# Binder side chains at the AbiEii toxin interface

The target is the nucleotidyl transferase AbiEii toxin of a Rhizobium type IV toxin-antitoxin system.

Target sequence: MREPVATRPSAFSAEALEETLTNLVGFLSDCRDPWCIFGGAALYLHGYRDAPVADIDILLSPADCGRLAFARGLDNRADGGTDRFRSGAVLYPNLGPIAVEIMSGFEIFADNRWHEVAVETVIDVRFGSISAPVASIRDVCEILRLIGREKDIRRLELIGSPL

Starting binder: REPVLEIEELPTPPGYPGRIRIYYSVEGHSAEELERAIDELRRRRARYEALAERDPDARIFARDVAEALGPALERFLEELAR

Folding the sequences together gives this model.
Amino acid sequence: MREPVATRPSAFSAEALEETLTNLVGFLSDCRDPWCIFGGAALYLHGYRDAPVADIDILLSPADCGRLAFARGLDNRADGGTDRFRSGAVLYPNLGPIAVEIMSGFEIFADNRWHEVAVETVIDVRFGSISAPVASIRDVCEILRLIGREKDIRRLELIGSPL
Amino acid sequence: REPVLEIEELPTPPGYPGRIRIYYSVEGHSAEELERAIDELRRRRARYEALAERDPDARIFARDVAEALGPALERFLEELAR
């Protein structure tokens, strides 16, 4: 497969984020299990506004992800992942100007083994007119440590510093 | 009318570790409203920190909540200082 076109520049704005989140919360309204936003969007929603949001990463249960894909006619785009990341399911619904990635069975390769990503605490946070479930700061930071990319480590250093 | 600050523990569905709602709005509020929100945030953080110390079953959830209140407090302090 040819490498996809480079990620187009983010059209990020607080309005774009609110629009996309509003559609996302409605899109996921039928979920039966806990779900949450994680990754960089989660940190932004917690108040860490040092970077724009490039995409919105969602962790869903396998059961909800399968039901949603079937009900909405979405293809599971899981392709075995990379040597660093893999998911049992990955969905890419078009929900607004910010890209959304929904995944279940998400695993990260570190310390010569695959680690299943799990979130212990979900916090409903407000952004504009909507409320969204977001992984706790601790859960997001643990995921970033497990990923261990240079940018992720720099982000952890910023989060750990007094503001 | 937008509330300055709402912190509400929600019923915990089966399979959830705990669920809390944190809403805040810093815009369009008086200095007195902001100061009351700061005091409430500090009090709530202290309560969750104390809960984490005394209740092993709630420890992770209580610490995660206390941590989530930090950025909210910083936003209110920044707005009050403008």
């Amino acid at each position: 497969m040819r490498e996809p076109v480079a990620t187009r520049p983010s059209a990020f704005s607080a309005e774009a984020l609110e629009e996309t989140l509003t559609n996302l919360v409605g899109f996921l309204s039928d979920c039966r299990d806990p779900w949450c936003i994680f990754g960089g969007a989660a940190l932004y929603l917690h108040g860490y506004r040092d970077a724009p949001v490039a995409d919105i990463d969602i962790l869903l249960s396998p059961a909800d992800c399968g039901r949603l894909a079937f009900a909405r006619g979405l293809d599971n785009r899981a392709d075995g992942g990379t040597d660093r990341f893999r998911s049992g399911a990955v969905l890419y619904p078009n929900l607004g100007p910010i890209a959304v990635e929904i995944m279940s069975g998400f695993e990260i390769f570190a310390d010569n083994r695959w680690h299943e990503v799990a979130v212990e605490t979900v916090i409903d946070v407000r952004f504009g007119s909507i409320s969204a479930p977001v992984a706790s700061i601790r859960d997001v930071c643990e995921i970033l440590r497990l990923i261990g990319r240079e940018k992720d480590i720099r982000r952890l250093e910023l989060i750990g510093s007094p503001l | 009318r937008e509330p300055v600050l709402e912190i509400e523990e929600l019923p915990t569905p089966p399979g959830y570790p705990g669920r809390i709602r944190i809403y805040y709005s810093v815009e369009g509020h008086s200095a007195e409203e902001l100061e009351r929100a700061i005091d409430e945030l500090r009090r709530r953080r202290a309560r969750y920190e104390a809960l984490a110390e005394r209740d092993p079953d709630a420890r992770i959830f209580a610490r995660d909540v206390a941590e989530a209140l930090g950025p909210a407090l910083e936003r209110f302090l920044e707005e009050l200082a403008r």

All structures here are computed, and every binding outcome is a prediction drawn from them rather than a measurement.

## The binder's second helix and second strand

Q: Would the binder mutant Leu10Tyr/Asp64Asn/Glu74Phe be preferred over the starting design for engaging the target?

A: No, it is predicted to bind far worse, with no reliable placement. Loop residue Leu10 only grazes the target, and Glu74 makes no steady contact. Asp64, on the second helix, hydrogen-bonds to target Thr121 and forms a salt bridge with target Arg138. Neutral asparagine cannot keep that bridge, though any of the swaps could contribute.

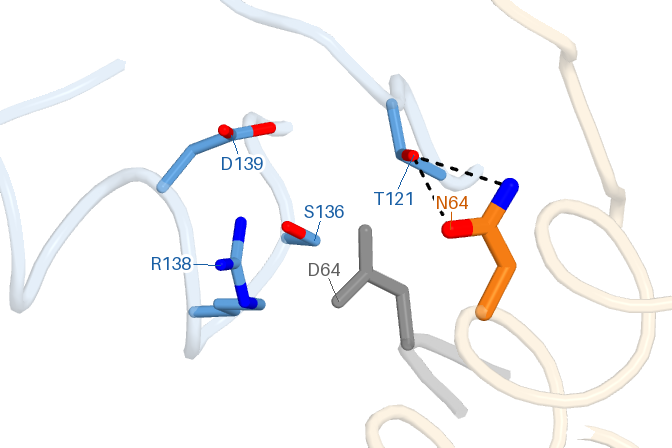
Asp64Asn, with the old side chain gray, the new one orange, and target Thr121, Ser136, Arg138 and Asp139 blue. These views use one predicted model apiece and draw its polar contacts as dashes; the text follows the consensus of the predictions, so the two can differ.

Q: What does Ile20Tyr do to the predicted strength of the complex?

A: It weakens it greatly. Ile20, on the second strand, packs against target Ile123 and shares a backbone hydrogen bond with target Asp124. The mutant has no convincing pose, perhaps because a large ring does not fit where the two strands pair.

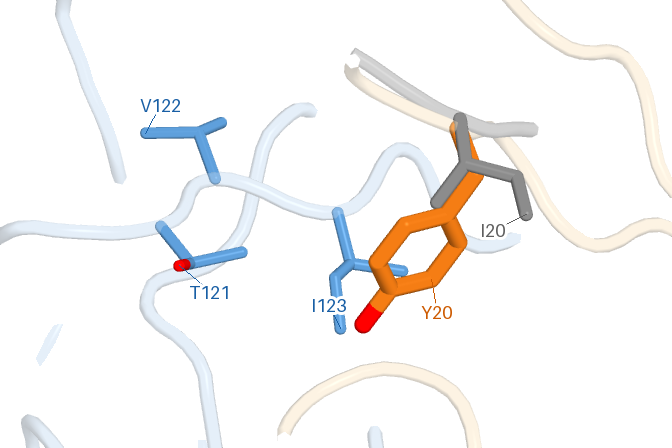
Ile20Tyr laid onto the earlier pose, with target Thr121, Val122 and Ile123.

Q: Quick sanity check on Ile22Val: predicted gain, loss, or wash?

A: A loss, and the binding mode becomes uncertain. Ile22 also rests on target Ile123 and bonds to the backbone of target Asp124. Valine suits a strand but is one carbon shorter, so it may fill this hydrophobic contact less well.

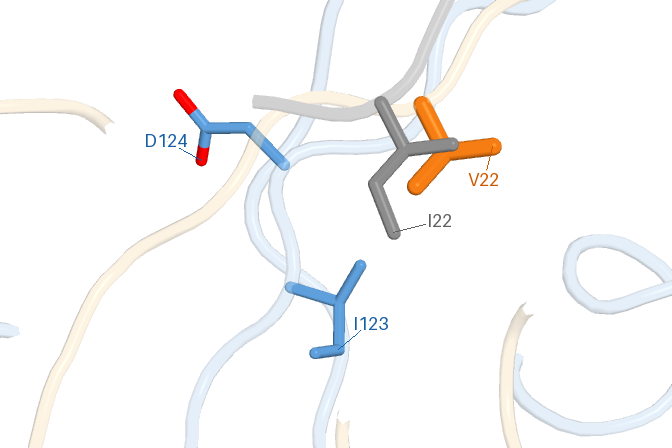
Ile22Val with target Ile123 and Asp124.

Q: Would Ala68Pro be favored over the best design so far?

A: No, predicted binding is much poorer, with no dependable pose. Ala68 only brushes target His46, Ile123 and Ile137. Proline lacks the amide hydrogen that a helix needs, so it probably distorts the second helix where it faces the target.

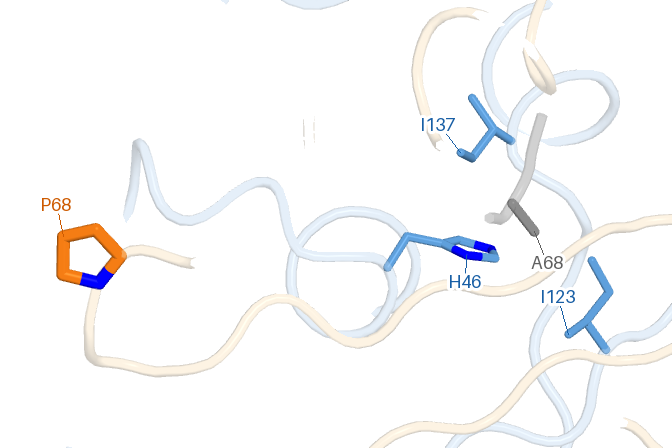
Ala68Pro laid onto the earlier pose, with target His46, Ile123 and Ile137.

Q: How does Arg21Ala/Ile60Ala/Glu67Lys affect the modelled strength of the complex?

A: It weakens it, leaving the placement unsure. Arg21 lies against target Asp124, Ile60 skims the target near Thr121, and Glu67 packs on target Ile137 and hydrogen-bonds to the backbone of target Arg138. The alanines trim away surface and lysine reverses a charge near that arginine, but their effects cannot be separated.

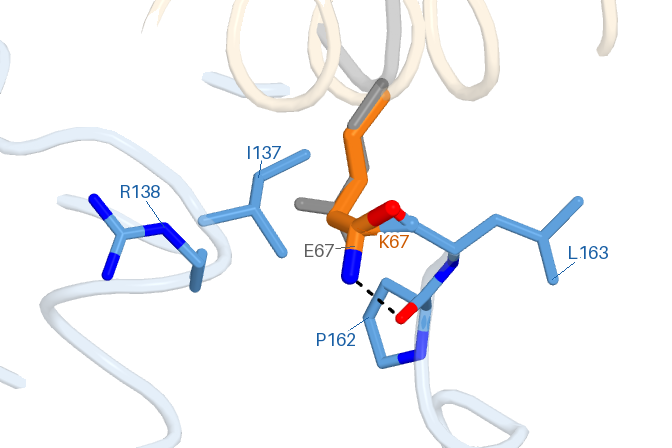
Glu67Lys with target Ile137, Arg138, Pro162 and Leu163.

Q: Is Asp64Phe an expected gain, loss, or wash?

A: A large loss, with no trustworthy pose. Phenylalanine can supply neither the hydrogen bond to target Thr121 nor the salt bridge to target Arg138. Made alone, this swap shows that position 64 matters, probably through those polar contacts.

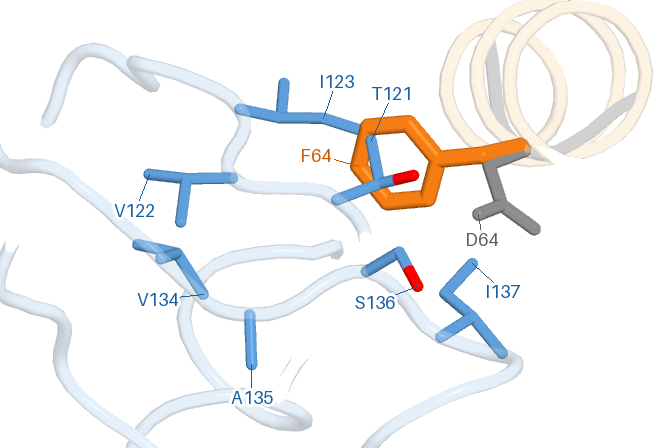
Asp64Phe laid onto the earlier pose, with target residues including Thr121, Ile123, Ser136 and Ile137.

Q: Would Glu9Arg/Ile20Tyr/Asp64Leu engage the target better than the best design so far?

A: No, it is predicted to bind worse and finds no clear position. Glu9, on the first strand, has no steady target contact. Ile20Tyr already hurts alone, and leucine removes the charge that pairs with target Arg138. The drop is smaller than for Ile20Tyr alone, which the contacts do not explain.

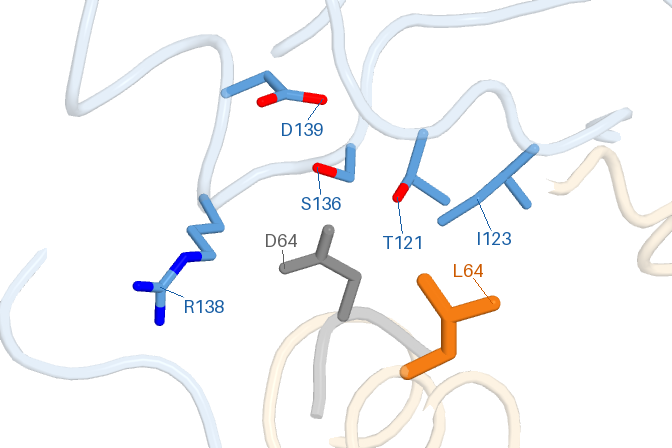
Asp64Leu with target Thr121, Ile123, Ser136, Arg138 and Asp139.

Q: What does Asp64Ile do to computed binding strength?

A: It lowers it sharply, and the pose is unreliable. Isoleucine is smaller than phenylalanine but equally unable to bond with target Thr121 or Arg138. This suggests that the trouble lies in losing aspartate's chemistry, beyond any crowding by a ring.

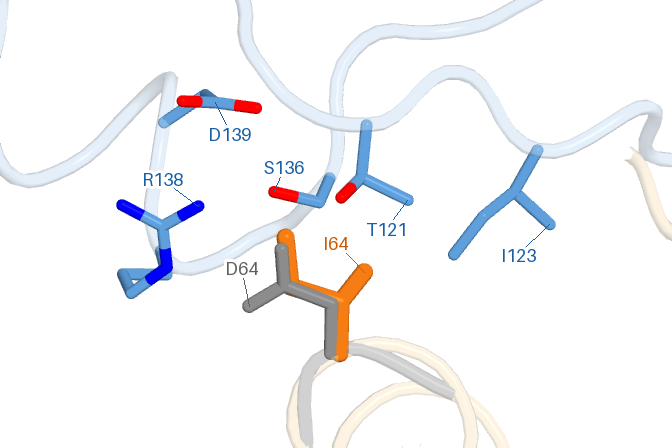
Asp64Ile laid onto the earlier pose, with target Thr121, Ile123, Ser136, Arg138 and Asp139.

Q: Quick check on Glu74Gln: predicted gain, loss, or wash?

A: A large gain, and this mutant becomes the best design so far. Neither side chain makes a steady target contact from this spot on the second helix, so contacts do not explain the result. Removing a negative charge may help indirectly.

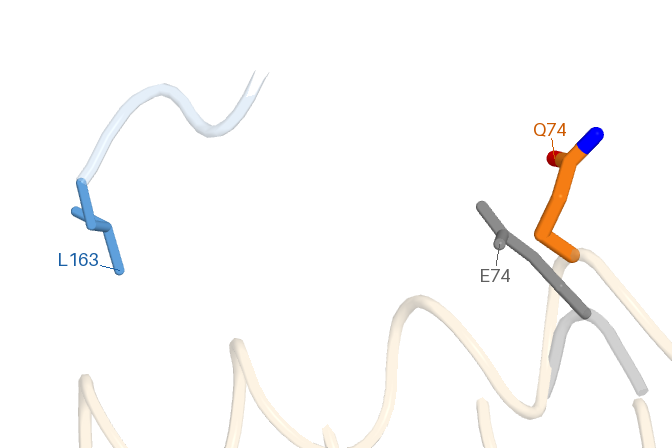
Glu74Gln with target Leu163.

Q: Would Ile20Ser be preferred over the best design so far, which now carries Gln74?

A: No, it is expected to bind far more weakly, with no credible pose. Serine can still make backbone bonds to target Asp124, but offers little hydrophobic surface to target Ile123. Together with tyrosine, it suggests that position 20 needs a nonpolar side chain of medium size.

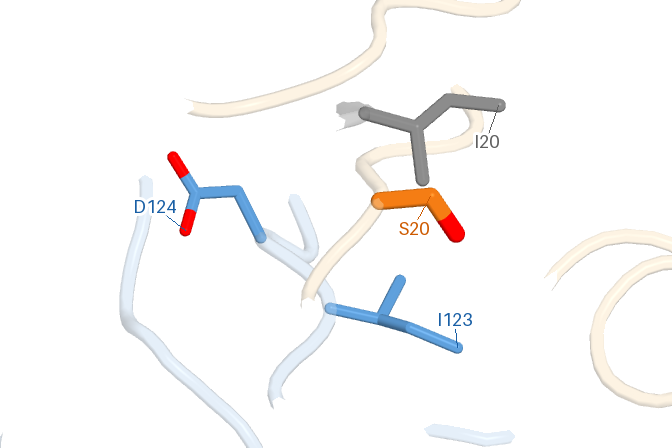
Ile20Ser laid onto the earlier pose, with target Ile123 and Asp124.

Q: What does Pro71Leu do to the modelled complex?

A: It strengthens it, and Leu71 is carried forward. On the second helix, Pro71 touches target His46, Gly47, Tyr48 and Ile137, while leucine keeps only His46 and Tyr48. Elsewhere, binder Pro13, Tyr16 and Pro17 gain contacts with target Pro34, Asp33 and Val119, respectively, as binder residues 20 to 22 lose some. Leucine may make a more regular helix and let the binder settle differently.

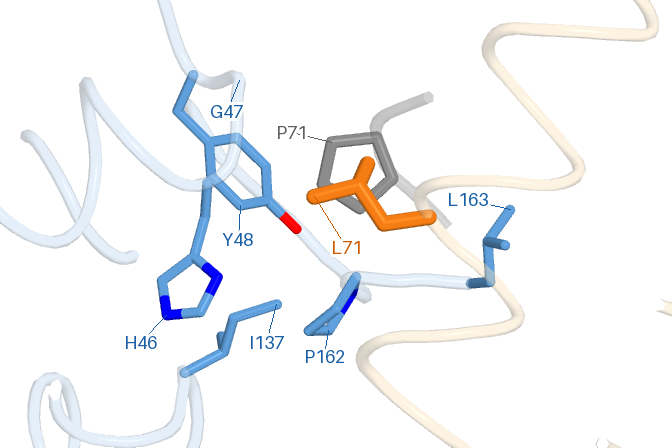
Pro71Leu with target residues including His46, Gly47, Tyr48 and Ile137.

## The strand pairing and its neighbors

Q: Is Arg19Tyr/Ile20Leu/Phe61Thr a predicted gain, loss, or wash?

A: A heavy loss, with no secure placement. Binder Arg19 forms a salt bridge with target Asp124, Ile20 bonds to the backbone of target Val122 and Asp124, and Phe61 packs against target Thr121. The swaps remove a charge, a strand-favoring branched side chain and an aromatic ring together, so none can be singled out.

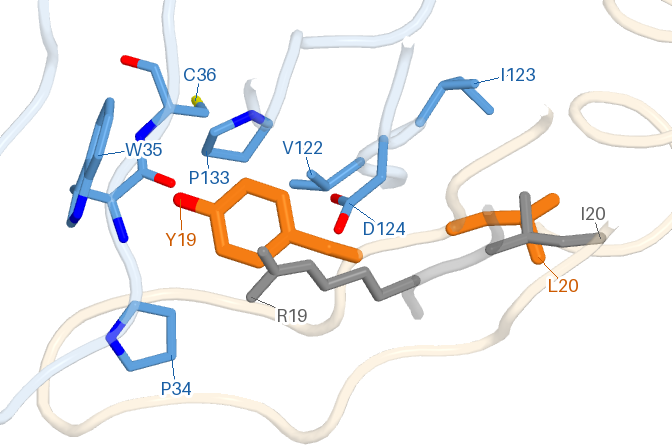
Arg19Tyr/Ile20Leu laid onto the earlier pose, with target residues including Pro34, Val122, Ile123 and Asp124.

Q: Would Ile22Phe be favored over the best design so far?

A: No, its predicted binding is far worse. Phe22 keeps the backbone bond to target Asp124 and adds one to target Arg126, but no longer packs on target Ile123. Binder Ile20 and Arg21 pick up contacts, while the loop contacts gained with Leu71 disappear. Since valine also hurts, this site seems to want isoleucine's size and shape.

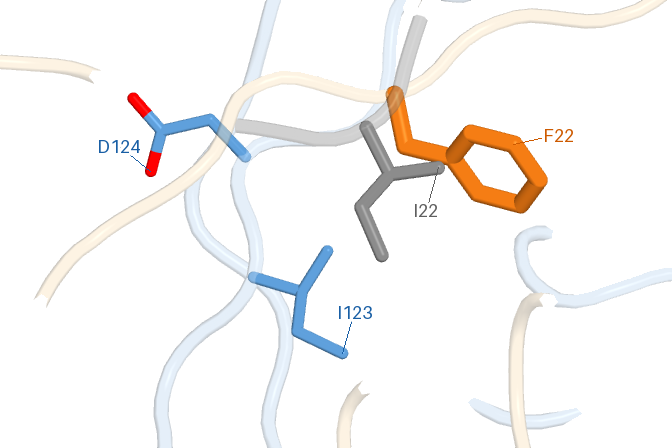
Ile22Phe with target Ile123 and Asp124.

Q: What does Leu10Met/Asp64Glu/Gln74Glu do to expected binding strength?

A: It reduces it greatly, and no firm pose emerges. In the best design so far, Leu10 packs against target Asp124 and Gln74 against target Leu163. Glu64 keeps the charge that pairs with target Arg138, but reaches farther. Because the mutant also undoes the helpful Glu74Gln swap, it cannot show whether glutamate is tolerated at 64.

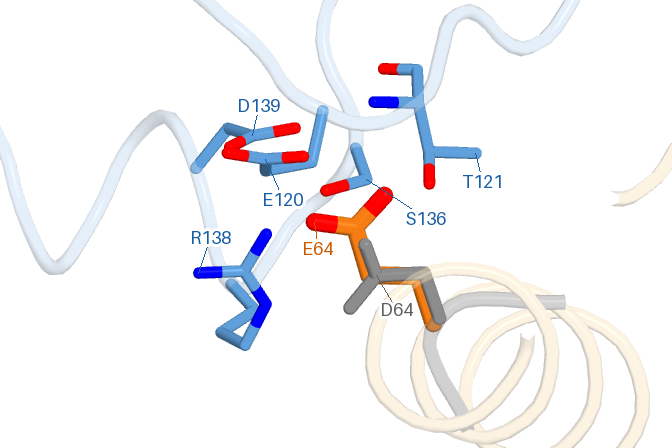
Asp64Glu laid onto the earlier pose, with target Glu120, Thr121, Ser136, Arg138 and Asp139.

## The binder's loops and helices

Q: Quick sanity check on Glu2Gln/Gly18Pro/Glu35Arg: computed gain, loss, or wash?

A: A gain, and all three swaps are kept. Glu2 hardly reaches target Arg126 and Gly128, whereas Gln2 packs on the arginine and hydrogen-bonds to the glycine's backbone. Pro18 retains glycine's backbone bond to target Val122, loses the one to target Glu120, and may stiffen the loop. Position 35, on the first helix, has no steady contact either way, and binder Glu67 and Ala68 each lose one. No single swap can take the credit.

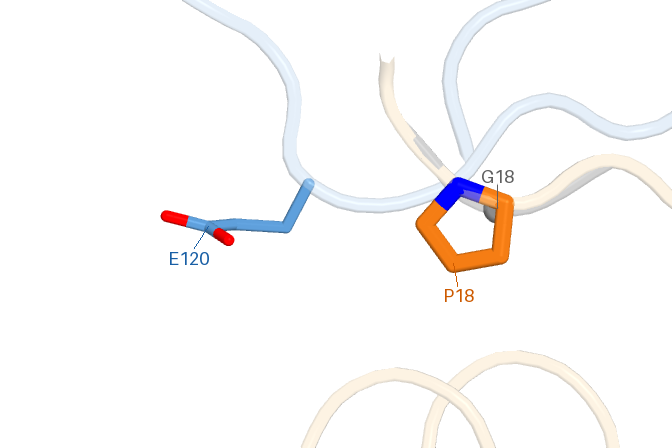
Gly18Pro with target Glu120.

Q: Would Pro18Ser/Glu53Pro/Asp64Ser be preferred over the best design so far?

A: No, it is predicted to bind much worse, with no reliable pose. Ser18 may loosen the loop beside target Val122, and Pro53 may disturb the first helix, where Glu53 has no steady target contact. Asp64 now hydrogen-bonds to target Thr121 and Ser136, and serine cannot keep its salt bridge to target Arg138. Any of these could contribute.

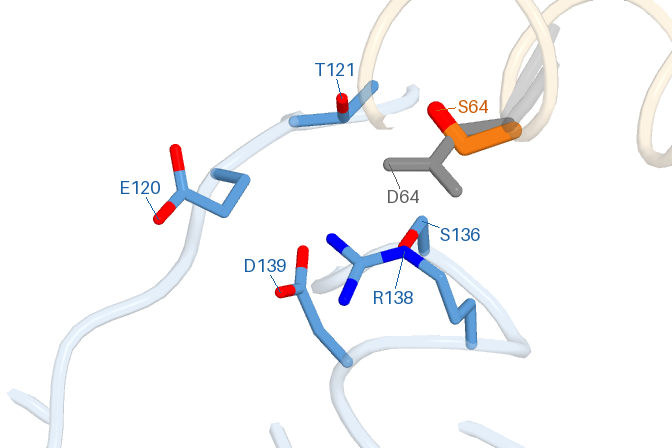
Asp64Ser laid onto the earlier pose, with target Glu120, Thr121, Ser136, Arg138 and Asp139.

Q: What does Gln2Lys do to the predicted strength of the complex?

A: Nothing notable, so Gln2 stays. Lysine keeps both the packing on target Arg126 and the hydrogen bond to the backbone of target Gly128. It brings a like charge near the arginine, which this loop position apparently tolerates.

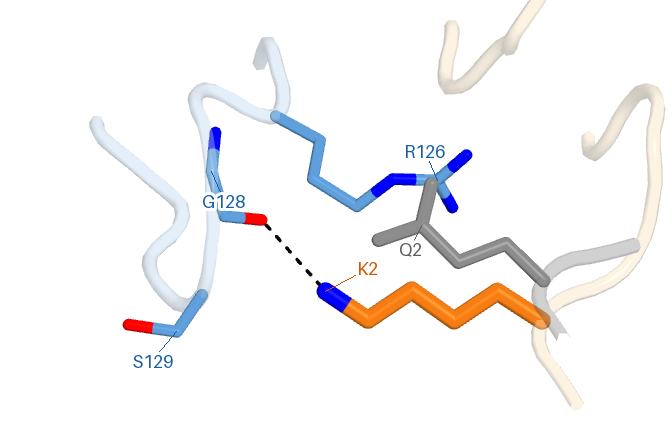
Gln2Lys with target Arg126, Gly128 and Ser129.

## What the target wants from a binder

The best design overall carries Glu2Gln/Gly18Pro/Glu35Arg/Pro71Leu/Glu74Gln. It has a confidently modelled interface and is predicted to bind far better than the start.

Final binder: RQPVLEIEELPTPPGYPPRIRIYYSVEGHSAEELRRAIDELRRRRARYEALAERDPDARIFARDVAEALGLALQRFLEELAR

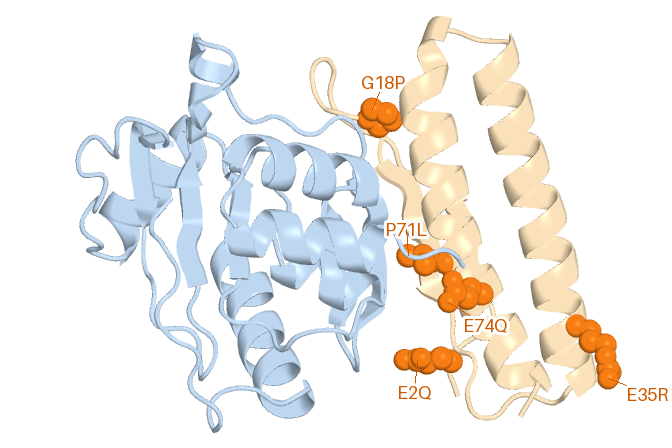
The final complex, with the target pale blue, the binder pale orange and the side chains that differ from the start as orange spheres.

The predictions favor a binder strand that pairs with the target backbone at Val122 and Asp124, with isoleucines at binder positions 20 and 22 covering target Ile123. Binder Arg19 adds a salt bridge to target Asp124, and the preceding loop packs around target Pro34 and Val119, though these contacts are not tested singly.

On the second helix, the predictions favor aspartate at binder position 64, facing target Thr121, Ser136 and Arg138. They also prefer leucine to proline at 71, against target His46, Tyr48 and Ile137, and glutamine to glutamate at 74. Binder position 2 accepts glutamine or lysine, while Pro18 and Arg35 have support only together with Gln2.

The changes to avoid, by these predictions, are aromatic or smaller side chains at binder positions 20 and 22, hydrophobic replacements for Asp64, and proline at 68.